Mutating a minibinder against a predicted kinase

The target was a predicted kinase, or possibly one domain of it: MLIVFSGLPGTGKSTLAKALATHLQAVYLRIDSIEQALRNAAPGQAVGSSGYRVANAIARDNLKAARIVIADCVNPVAESRQAWADSAAQAWCPLLDVQIICSDPEQHRQRVESRISEVPGLVMPDWQSVMAHEYEPWPQAPLTLDTARLSVDAALALLVAHVAAYPQVRT

The starting minibinder was: SERDERIIKLFAEAMIKITKLMEIVGELKKKSGGRERELYQKILEKLAEARSKVLEAQMEYVEAVVERERAENQ

Co-folded model of the target and the binder:
């Protein structure tokens, strides 16, 4: 099963993705970590789509080995969203898309401004960068969780229930 | 409780079925045009709204379970 977390920086997306990965003992792929490693290996070169391409390749290998994979990314455009769907299909496994939002702008801003990076060398975006970040509206995402309205524990309980309800073979 | 977990899972199963239906209607829309395509778009919007309402109900059920457990621990 492939589970893809999508959302802007500071929405609480990574907190939930890591918590679910721990609960399921899933393979956790953080696109920020992959992109930072690529930048470190080739300073001054644009990463482009290379981080997502690396992540999708690793995801397919782990899914074919019957592991649960959790991808943690912004996932801002239809192209990247489709690439995850293609990877799940190639591995013959279900896909759960989870969109994470924070509907309270003050809470969202506070999270962005107070965050400390977990990725060595990663420069955390400021509020202006987050507000300017490309993110195609996704009102039809299969599961949208609003961290302004849900505690981490409540959001995790919902995620666990949705994963348990998602039939691996029959959908 | 086990009953509560089963009920919360049933909400999730309902949402998964709505998602599957939206995938099917989405494919029909891609192969259509004119008024037929417009009708499929309206159906997708209704299904997305319905799924959102099921999620709201699931969240409220989880809150009710928390309130029940709090009262039982007093």
């Amino acid at each position: 099963m492939l589970i893809v977390f999508s959302g802007l920086p500071g929405t609480g997306k990574s907190t939930l993705a890591k918590a679910l990965a721990t609960h399921l003992q899933a393979v956790y792929l953080r696109i920020d970590s992959i992109e930072q490693a690529l930048r470190n290996a080739a300073p001054g070169q644009a990463v482009g789509s290379s981080g997502y391409r690396v992540a999708n390749a690793i995801a397919r290998d782990n899914l074919k080995a019957a592991r649960i994979v959790i991808a943690d990314c912004v996932n801002p455009v239809a192209e990247s969203r489709q690439a995850w769907a293609d990877s799940a299909a190639q591995a013959w496994c279900p896909l759960l898309d989870v969109q994470i939002i924070c509907s309270d702008p003050e809470q969202h801003r506070q999270r962005v401004e107070s965050r400390i990076s977990e990725v060595p060398g990663l420069v955390m975006p400021d509020w202006q960068s987050v507000m300017a970040h490309e993110y195609e509206p996704w009102p039809q995402a299969p599961l949208t969780l609003d961290t302004a309205r849900l505690s981490v524990d409540a959001a995790l309980a919902l995620l666990v229930a949705h994963v348990a309800a998602y039939p691996q073979v029959r959908t | 409780s086990e009953r509560d977990e089963r009920i919360i899972k049933l909400f999730a199963e309902a949402m998964i079925k709505i998602t599957k239906l939206m995938e099917i209607v989405g494919e029909l829309k891609k192969k259509s045009g004119g008024r037929e395509r417009e009708l499929y778009q309206k159906i997708l919007e209704k299904l997305a709204e319905a799924r959102s309402k099921v999620l709201e109900a699931q969240m409220e059920y989880v809150e009710a379970v928390v309130e029940r457990e709090r009262a039982e621990n007093q």

All structures and binding effects described here were computed, not measured.

The first step made mutations A12V and M15L in the binder's first helix, where both original residues rested against target His162. Predicted binding with this pair worsened sharply. No reliable bound pose emerged, perhaps because the branched side chains fitted poorly around the histidine. The starting design remained the template, the best design so far and the basis for further mutations.

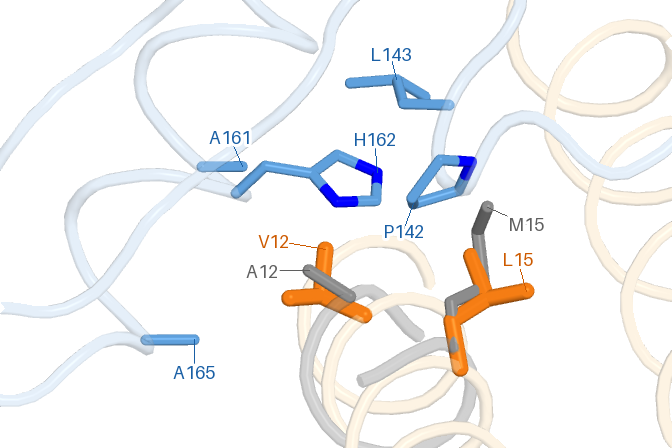
A12V and M15L near target His162, with old side chains in gray, new ones in orange and target residues in blue. Dashes in these pictures mark polar contacts in a single prediction; the text follows the consensus of the predictions, so the two can differ.

Step 2, I16V, shortened a first-helix side chain that touched target Ala165 and Tyr166. Swapping in valine was predicted to leave an about equally good binder. Val16 kept both partners, suggesting that the extra carbon of isoleucine was dispensable. The template was unchanged.

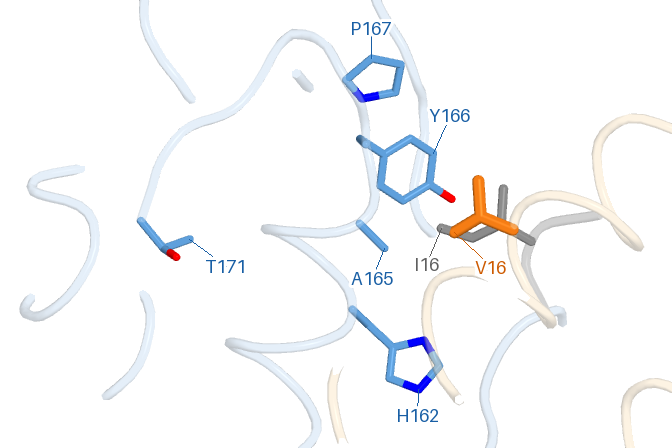
I16V with target Ala165 and Tyr166.

Step 3 combined E2S, A12V and I16K. Binder Glu2 had no lasting target contact, Ala12 met target His162, and Ile16 met target Ala165 and Tyr166. The takeaway was that predicted binding deteriorated greatly. The variant had no dependable pose and was dropped. Crowding at position 12 or a charge on the nonpolar patch at 16 could have been responsible.

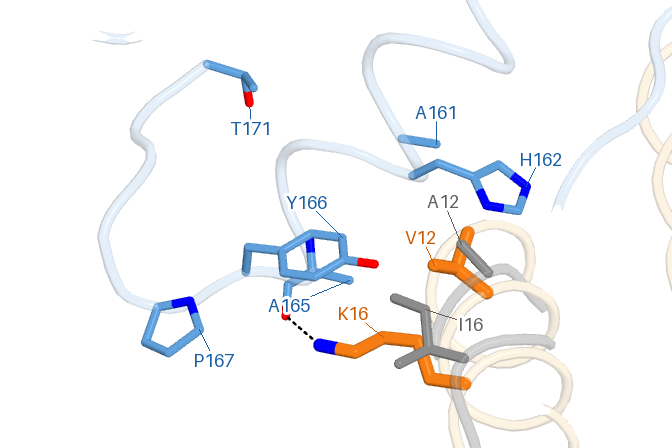
A12V and I16K near target His162, Ala165 and Tyr166.

Step 4 paired A12R, beside target His162, with V62I in the second helix, where valine grazed target Leu158. The predicted effect on binding was highly detrimental. The complex could not be modelled reliably, and the template stayed. Both mutations added bulk, possibly where the surfaces had no room for it.

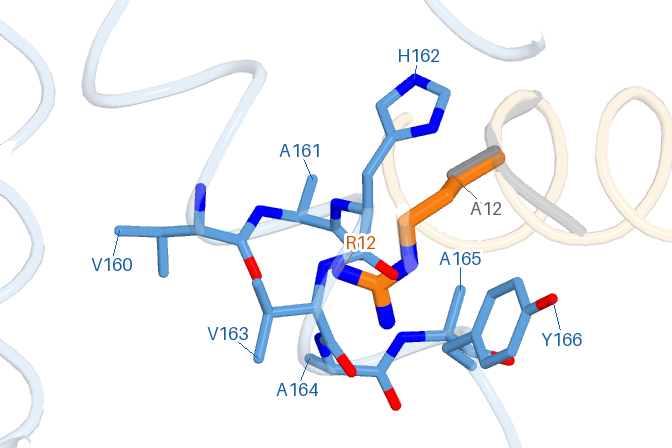
A12R laid onto the template's pose, near target Ala161 and His162.

Step 5, M59I, replaced a second-helix methionine lying against target Leu150. Predicted binding with isoleucine improved, and this became the template. Ile59 touched the same leucine, so the contacts alone did not explain the gain. A stiffer hydrophobic side chain may lose less freedom on binding than flexible methionine does.

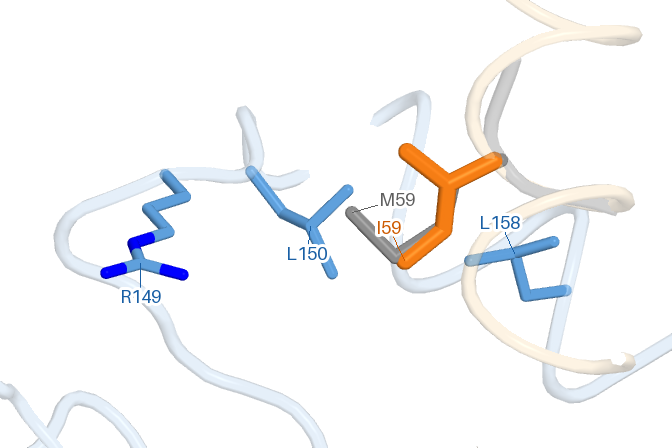
M59I with target Arg149, Leu150 and Leu158.

Step 6 tried K9R and M15L. In the first helix, Lys9 lay along target Ala164 and Ala165, and Met15 against target His162. The swap was predicted to leave a much weaker binder, and was discarded. Arg9 retained only Ala164, while Leu15 still met His162. Binder Arg51 lost its hydrogen bond to the target's Ala141 backbone, although binder Glu63 gained a salt bridge with target Arg149. These mixed changes did not explain so large a drop, but M15L had now appeared in two poor variants.

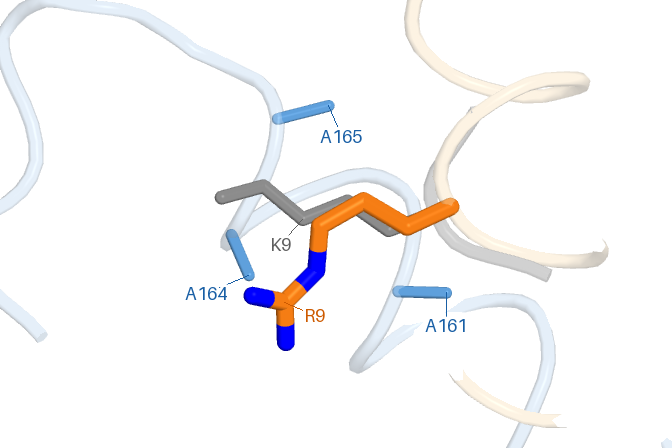
K9R with target Ala161, Ala164 and Ala165.

Step 7 joined I16V to V62D. Binder Ile16 touched target His162, Ala165 and Tyr166 in this template, and Val62 brushed target Leu158. Here, computed binding deteriorated severely, with no credible pose, so the template stood. Because I16V alone had been tolerated, the likelier culprit was Asp62, whose charge would be costly to bury beside a leucine.

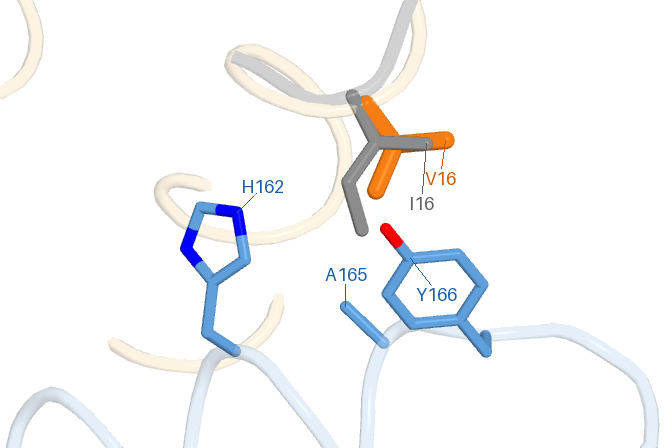
I16V laid onto the template's pose, with target His162, Ala165 and Tyr166.

Step 8 made K42R and V62A in the second helix. Lys42 had no steady partner on the target, and Val62 only skimmed target Leu158. The effect on modelled binding was favorable, and both mutations entered the template. Arg42 also made no steady contact, while Ala62 lightly touched target Ala154 and Leu158. Binder Glu63 gained packing against target Leu150 and hydrogen bonds to the backbone and side chain of target Ser151. The smaller alanine may have let the helix settle closer, though it was not tested alone.

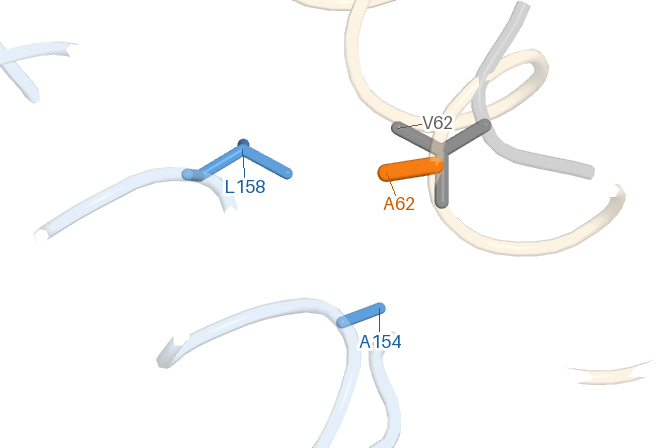
V62A with target Ala154 and Leu158.

Step 9 introduced I16D, facing target Ala165 and Tyr166, and L55M, at a second-helix leucine touching the target's strand residue Leu143. Predicted binding with these mutations worsened greatly. No trustworthy pose was found, and neither was kept. A carboxylate probably suited the nonpolar patch poorly, and methionine may not have reproduced leucine's fit.

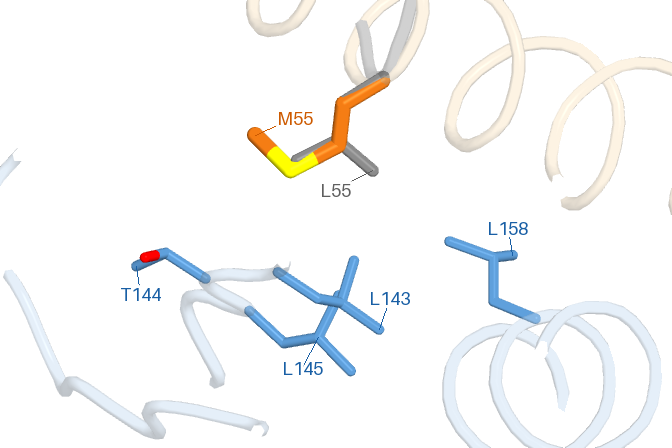
L55M laid onto the template's pose, near target Leu143 and Leu158.

Step 10 made L55I alone, again changing the side chain against target Leu143. Swapping in isoleucine left a far weaker binder in the prediction, with no convincing pose, and the template kept its leucine. The two residues are equal in size and similarly hydrophobic, so shape probably mattered: isoleucine branches closer to the backbone.

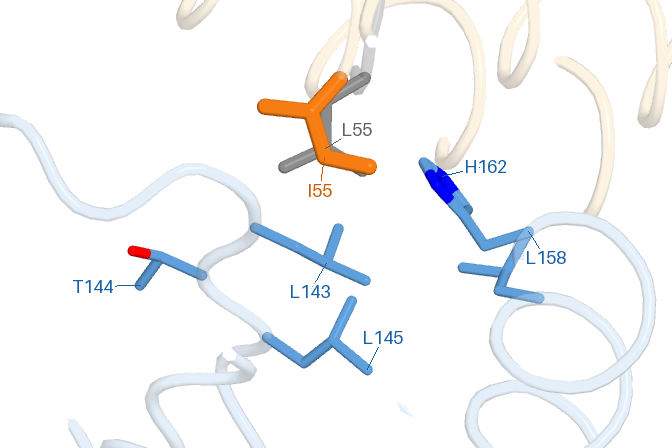
L55I with target Leu143, Thr144 and Leu158.

Step 11 trimmed second-helix residues with R51A and E63A. Arg51 hydrogen-bonded to the backbone of target Gln140 and Ala141 and leaned on target Pro142. Glu63 hydrogen-bonded to target Ser151 and touched target Leu150 and Ala154. The takeaway was a steep deterioration in predicted binding. The variant lacked a reliable pose and was set aside. Alanine side chains cannot hydrogen-bond, so the binder presumably lost its anchors on both target loops.

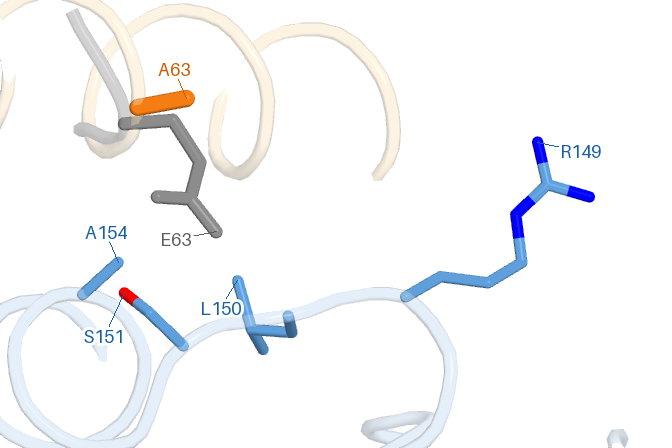
E63A laid onto the template's pose, with target Leu150, Ser151 and Ala154.

Step 12 tested A12E and R51D. Binder Ala12 sat against target Ala161 and His162, and Arg51 held the target loop from Gln140 to Pro142. The computed effect was strongly detrimental, leaving no dependable pose and the same template. Aspartate is short and cannot donate hydrogen bonds to backbone carbonyls as arginine does, while glutamate may have overfilled position 12.

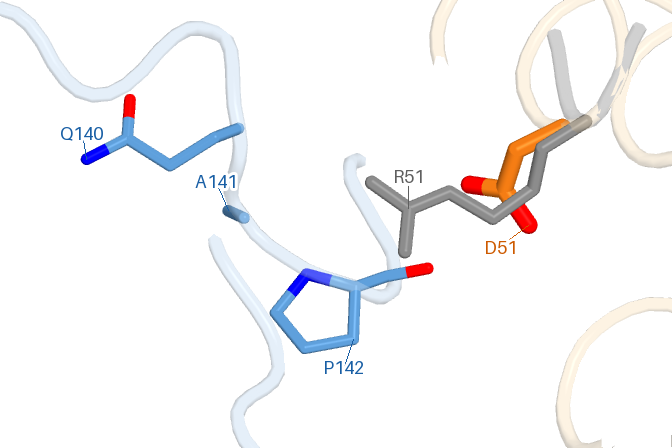
R51D laid onto the template's pose, with target Gln140, Ala141 and Pro142.

Step 13 made E13Q, where the first helix touched target Ala165, and R70V, where the second just reached target Asp153. Predicted binding with the pair held roughly level, and the template stayed. Gln13 kept the alanine contact, suggesting that charge mattered little there, while Val70 had no steady partner. Binder Glu63 lost its hydrogen bonds to target Ser151 and binder Ala48 gained contact with target Gln140, so losses and gains may have offset each other.

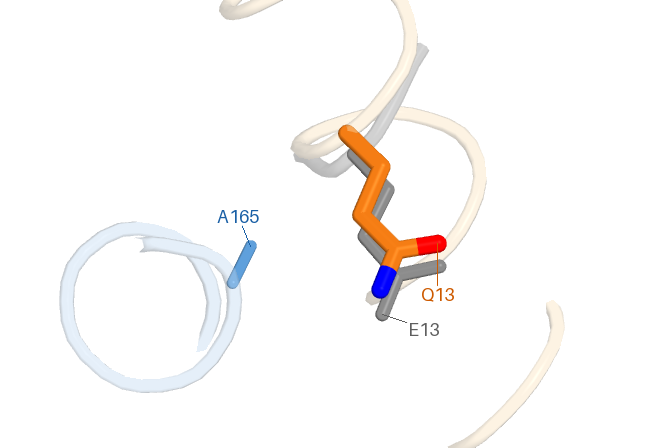
E13Q with target Ala165.

Step 14 combined F11L, I16V and Q58E. In the first helix, Phe11 had no lasting target contact and Ile16 touched target Ala165 and Tyr166. In the second, Gln58 lay on target Leu158 and hydrogen-bonded to target His162. Swapping in all three was predicted to give a stronger binder, which became the template. Leu11 still lacked a steady contact and Val16 kept its partners. Glu58 preserved the glutamine's contacts and also packed against His162, while binder Ala62 settled onto Leu158 and binder Lys9 left target Ala164 and Ala165. A carboxylate may be a better partner for the histidine, but Q58E was not isolated.

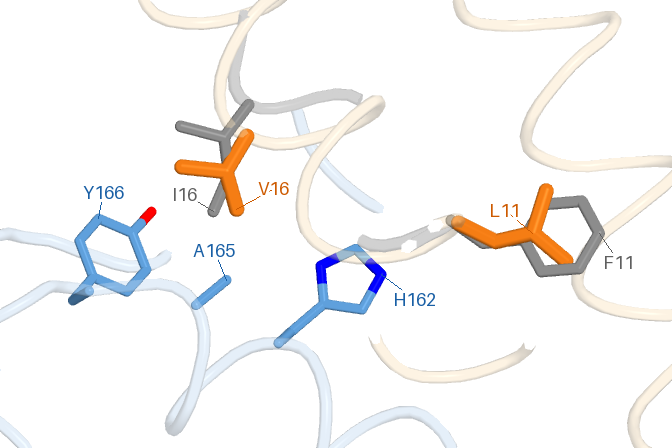
I16V and F11L, with target His162, Ala165 and Tyr166.

Step 15 tried E63V and R70N. Binder Glu63 hydrogen-bonded to target Ser151 and touched target Leu150 and Ala154, and Arg70 now formed a salt bridge with target Asp153. In the prediction, binding deteriorated heavily, and the pair was rejected. Val63 only grazed target Arg149 and Leu150, Asn70 had no steady contact, and binder Val66 lost Asp153. Removing these polar links together probably loosened this end of the helix.

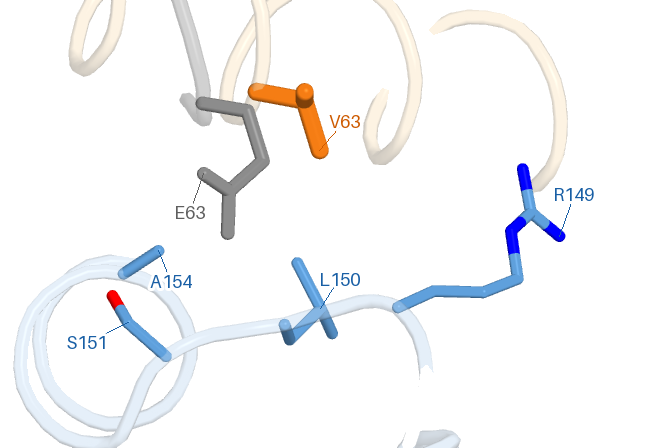
E63V with target Arg149, Leu150, Ser151 and Ala154.

Step 16 made A12K, next to target Ala161 and His162, and R51V, where arginine hydrogen-bonded to the target's Gln140 backbone and rested on Pro142. The effect on predicted binding was very unfavorable, with no credible pose, and the template was retained. As before, enlarging position 12 and removing the arginine were both plausible causes.

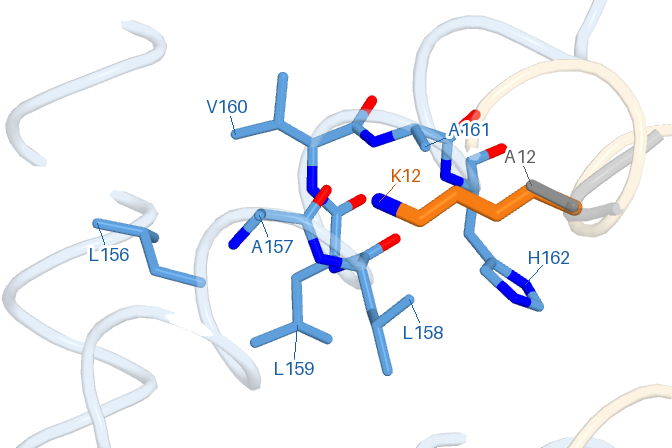
A12K laid onto the template's pose, near target Ala161 and His162.

Step 17 changed the second helix with E58D, A62E and V66I. Glu58 engaged target Leu158 and His162, Ala62 touched target Ala154 and Leu158, and Val66 touched target Asp153 and Ala154. Modelled binding with this set worsened drastically. No reliable pose emerged, and none was kept. Aspartate may have fallen short of the histidine, while the larger residues, especially charged Glu62, may have pushed the helices of binder and target apart.

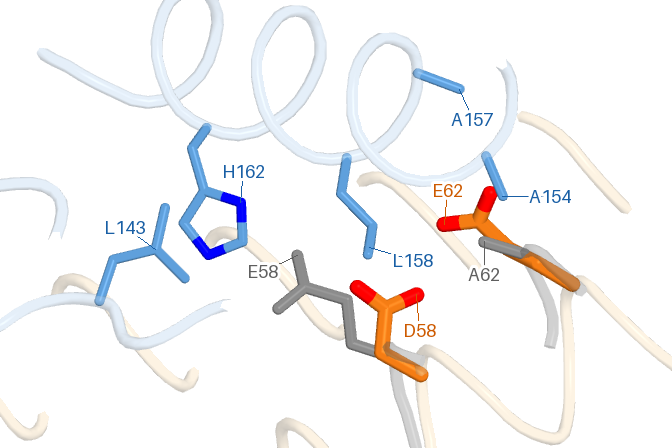
E58D and A62E with target Ala154, Leu158 and His162.

Step 18 made K9L and M15H. Binder Lys9 by now only brushed target Ala161, and Met15 rested on target His162. The swap was predicted to leave a stronger binder, and it became the template. Leu9 packed against target Ala164. His15 stayed against His162 and added a hydrogen bond to the backbone of target Pro142, a bond leucine could not have offered. Binder Glu58 lost its packing on His162 but kept the hydrogen bond. Either mutation, or both, could have supplied the gain.

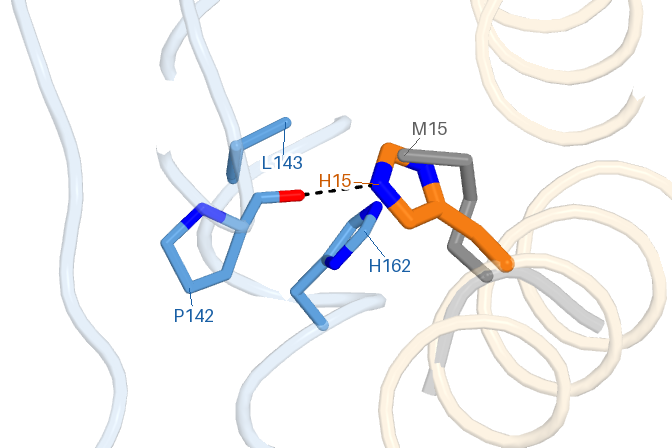
M15H with target Pro142, Leu143 and His162.

This was the best design overall, with a confidently modelled interface and far better predicted binding than the start. It carried K9L, F11L, M15H, I16V, K42R, Q58E, M59I and V62A: SERDERIILLLAEAHVKITKLMEIVGELKKKSGGRERELYQRILEKLAEARSKVLEAEIEYAEAVVERERAENQ

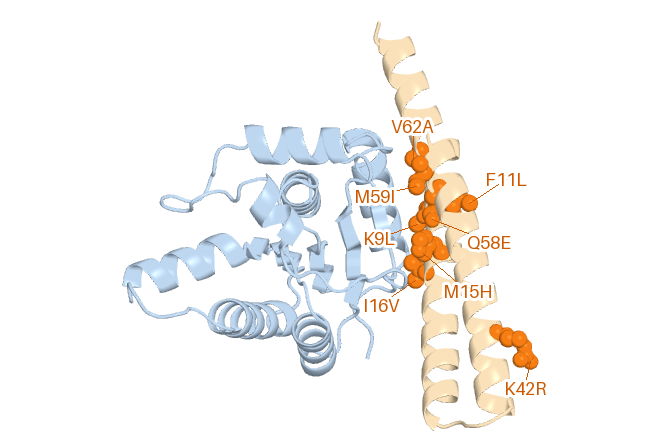
The whole final complex, with the target in pale blue, the binder in pale orange and side chains that differ from the start as orange spheres.

The predictions favored a close fit against the target helix running from Asp153 to Ala165. On the binder, that meant small alanines at 12 and 62, and nonpolar residues beside them: leucine at 9, valine or isoleucine at 16, and valine at 66. Isoleucine at 59 was preferred to methionine against target Leu150. Leucine was favored at 55, although it was not among the final model's main contacts.

The favored polar residues were Glu58 and His15 around target His162, with His15 also reaching the Pro142 backbone, Arg51 on the backbone of target Gln140 and Ala141, and Glu63 at target Ser151. Binder Arg70 paired with target Asp153 but seemed more dispensable.

The predictions argued against isoleucine at 55. They also disfavored variants with larger residues at 12, bulk or charge at 62, charge at 16, leucine at 15, aspartate at 58, or the loss of Arg51 or Glu63, though those changes were only tested alongside others.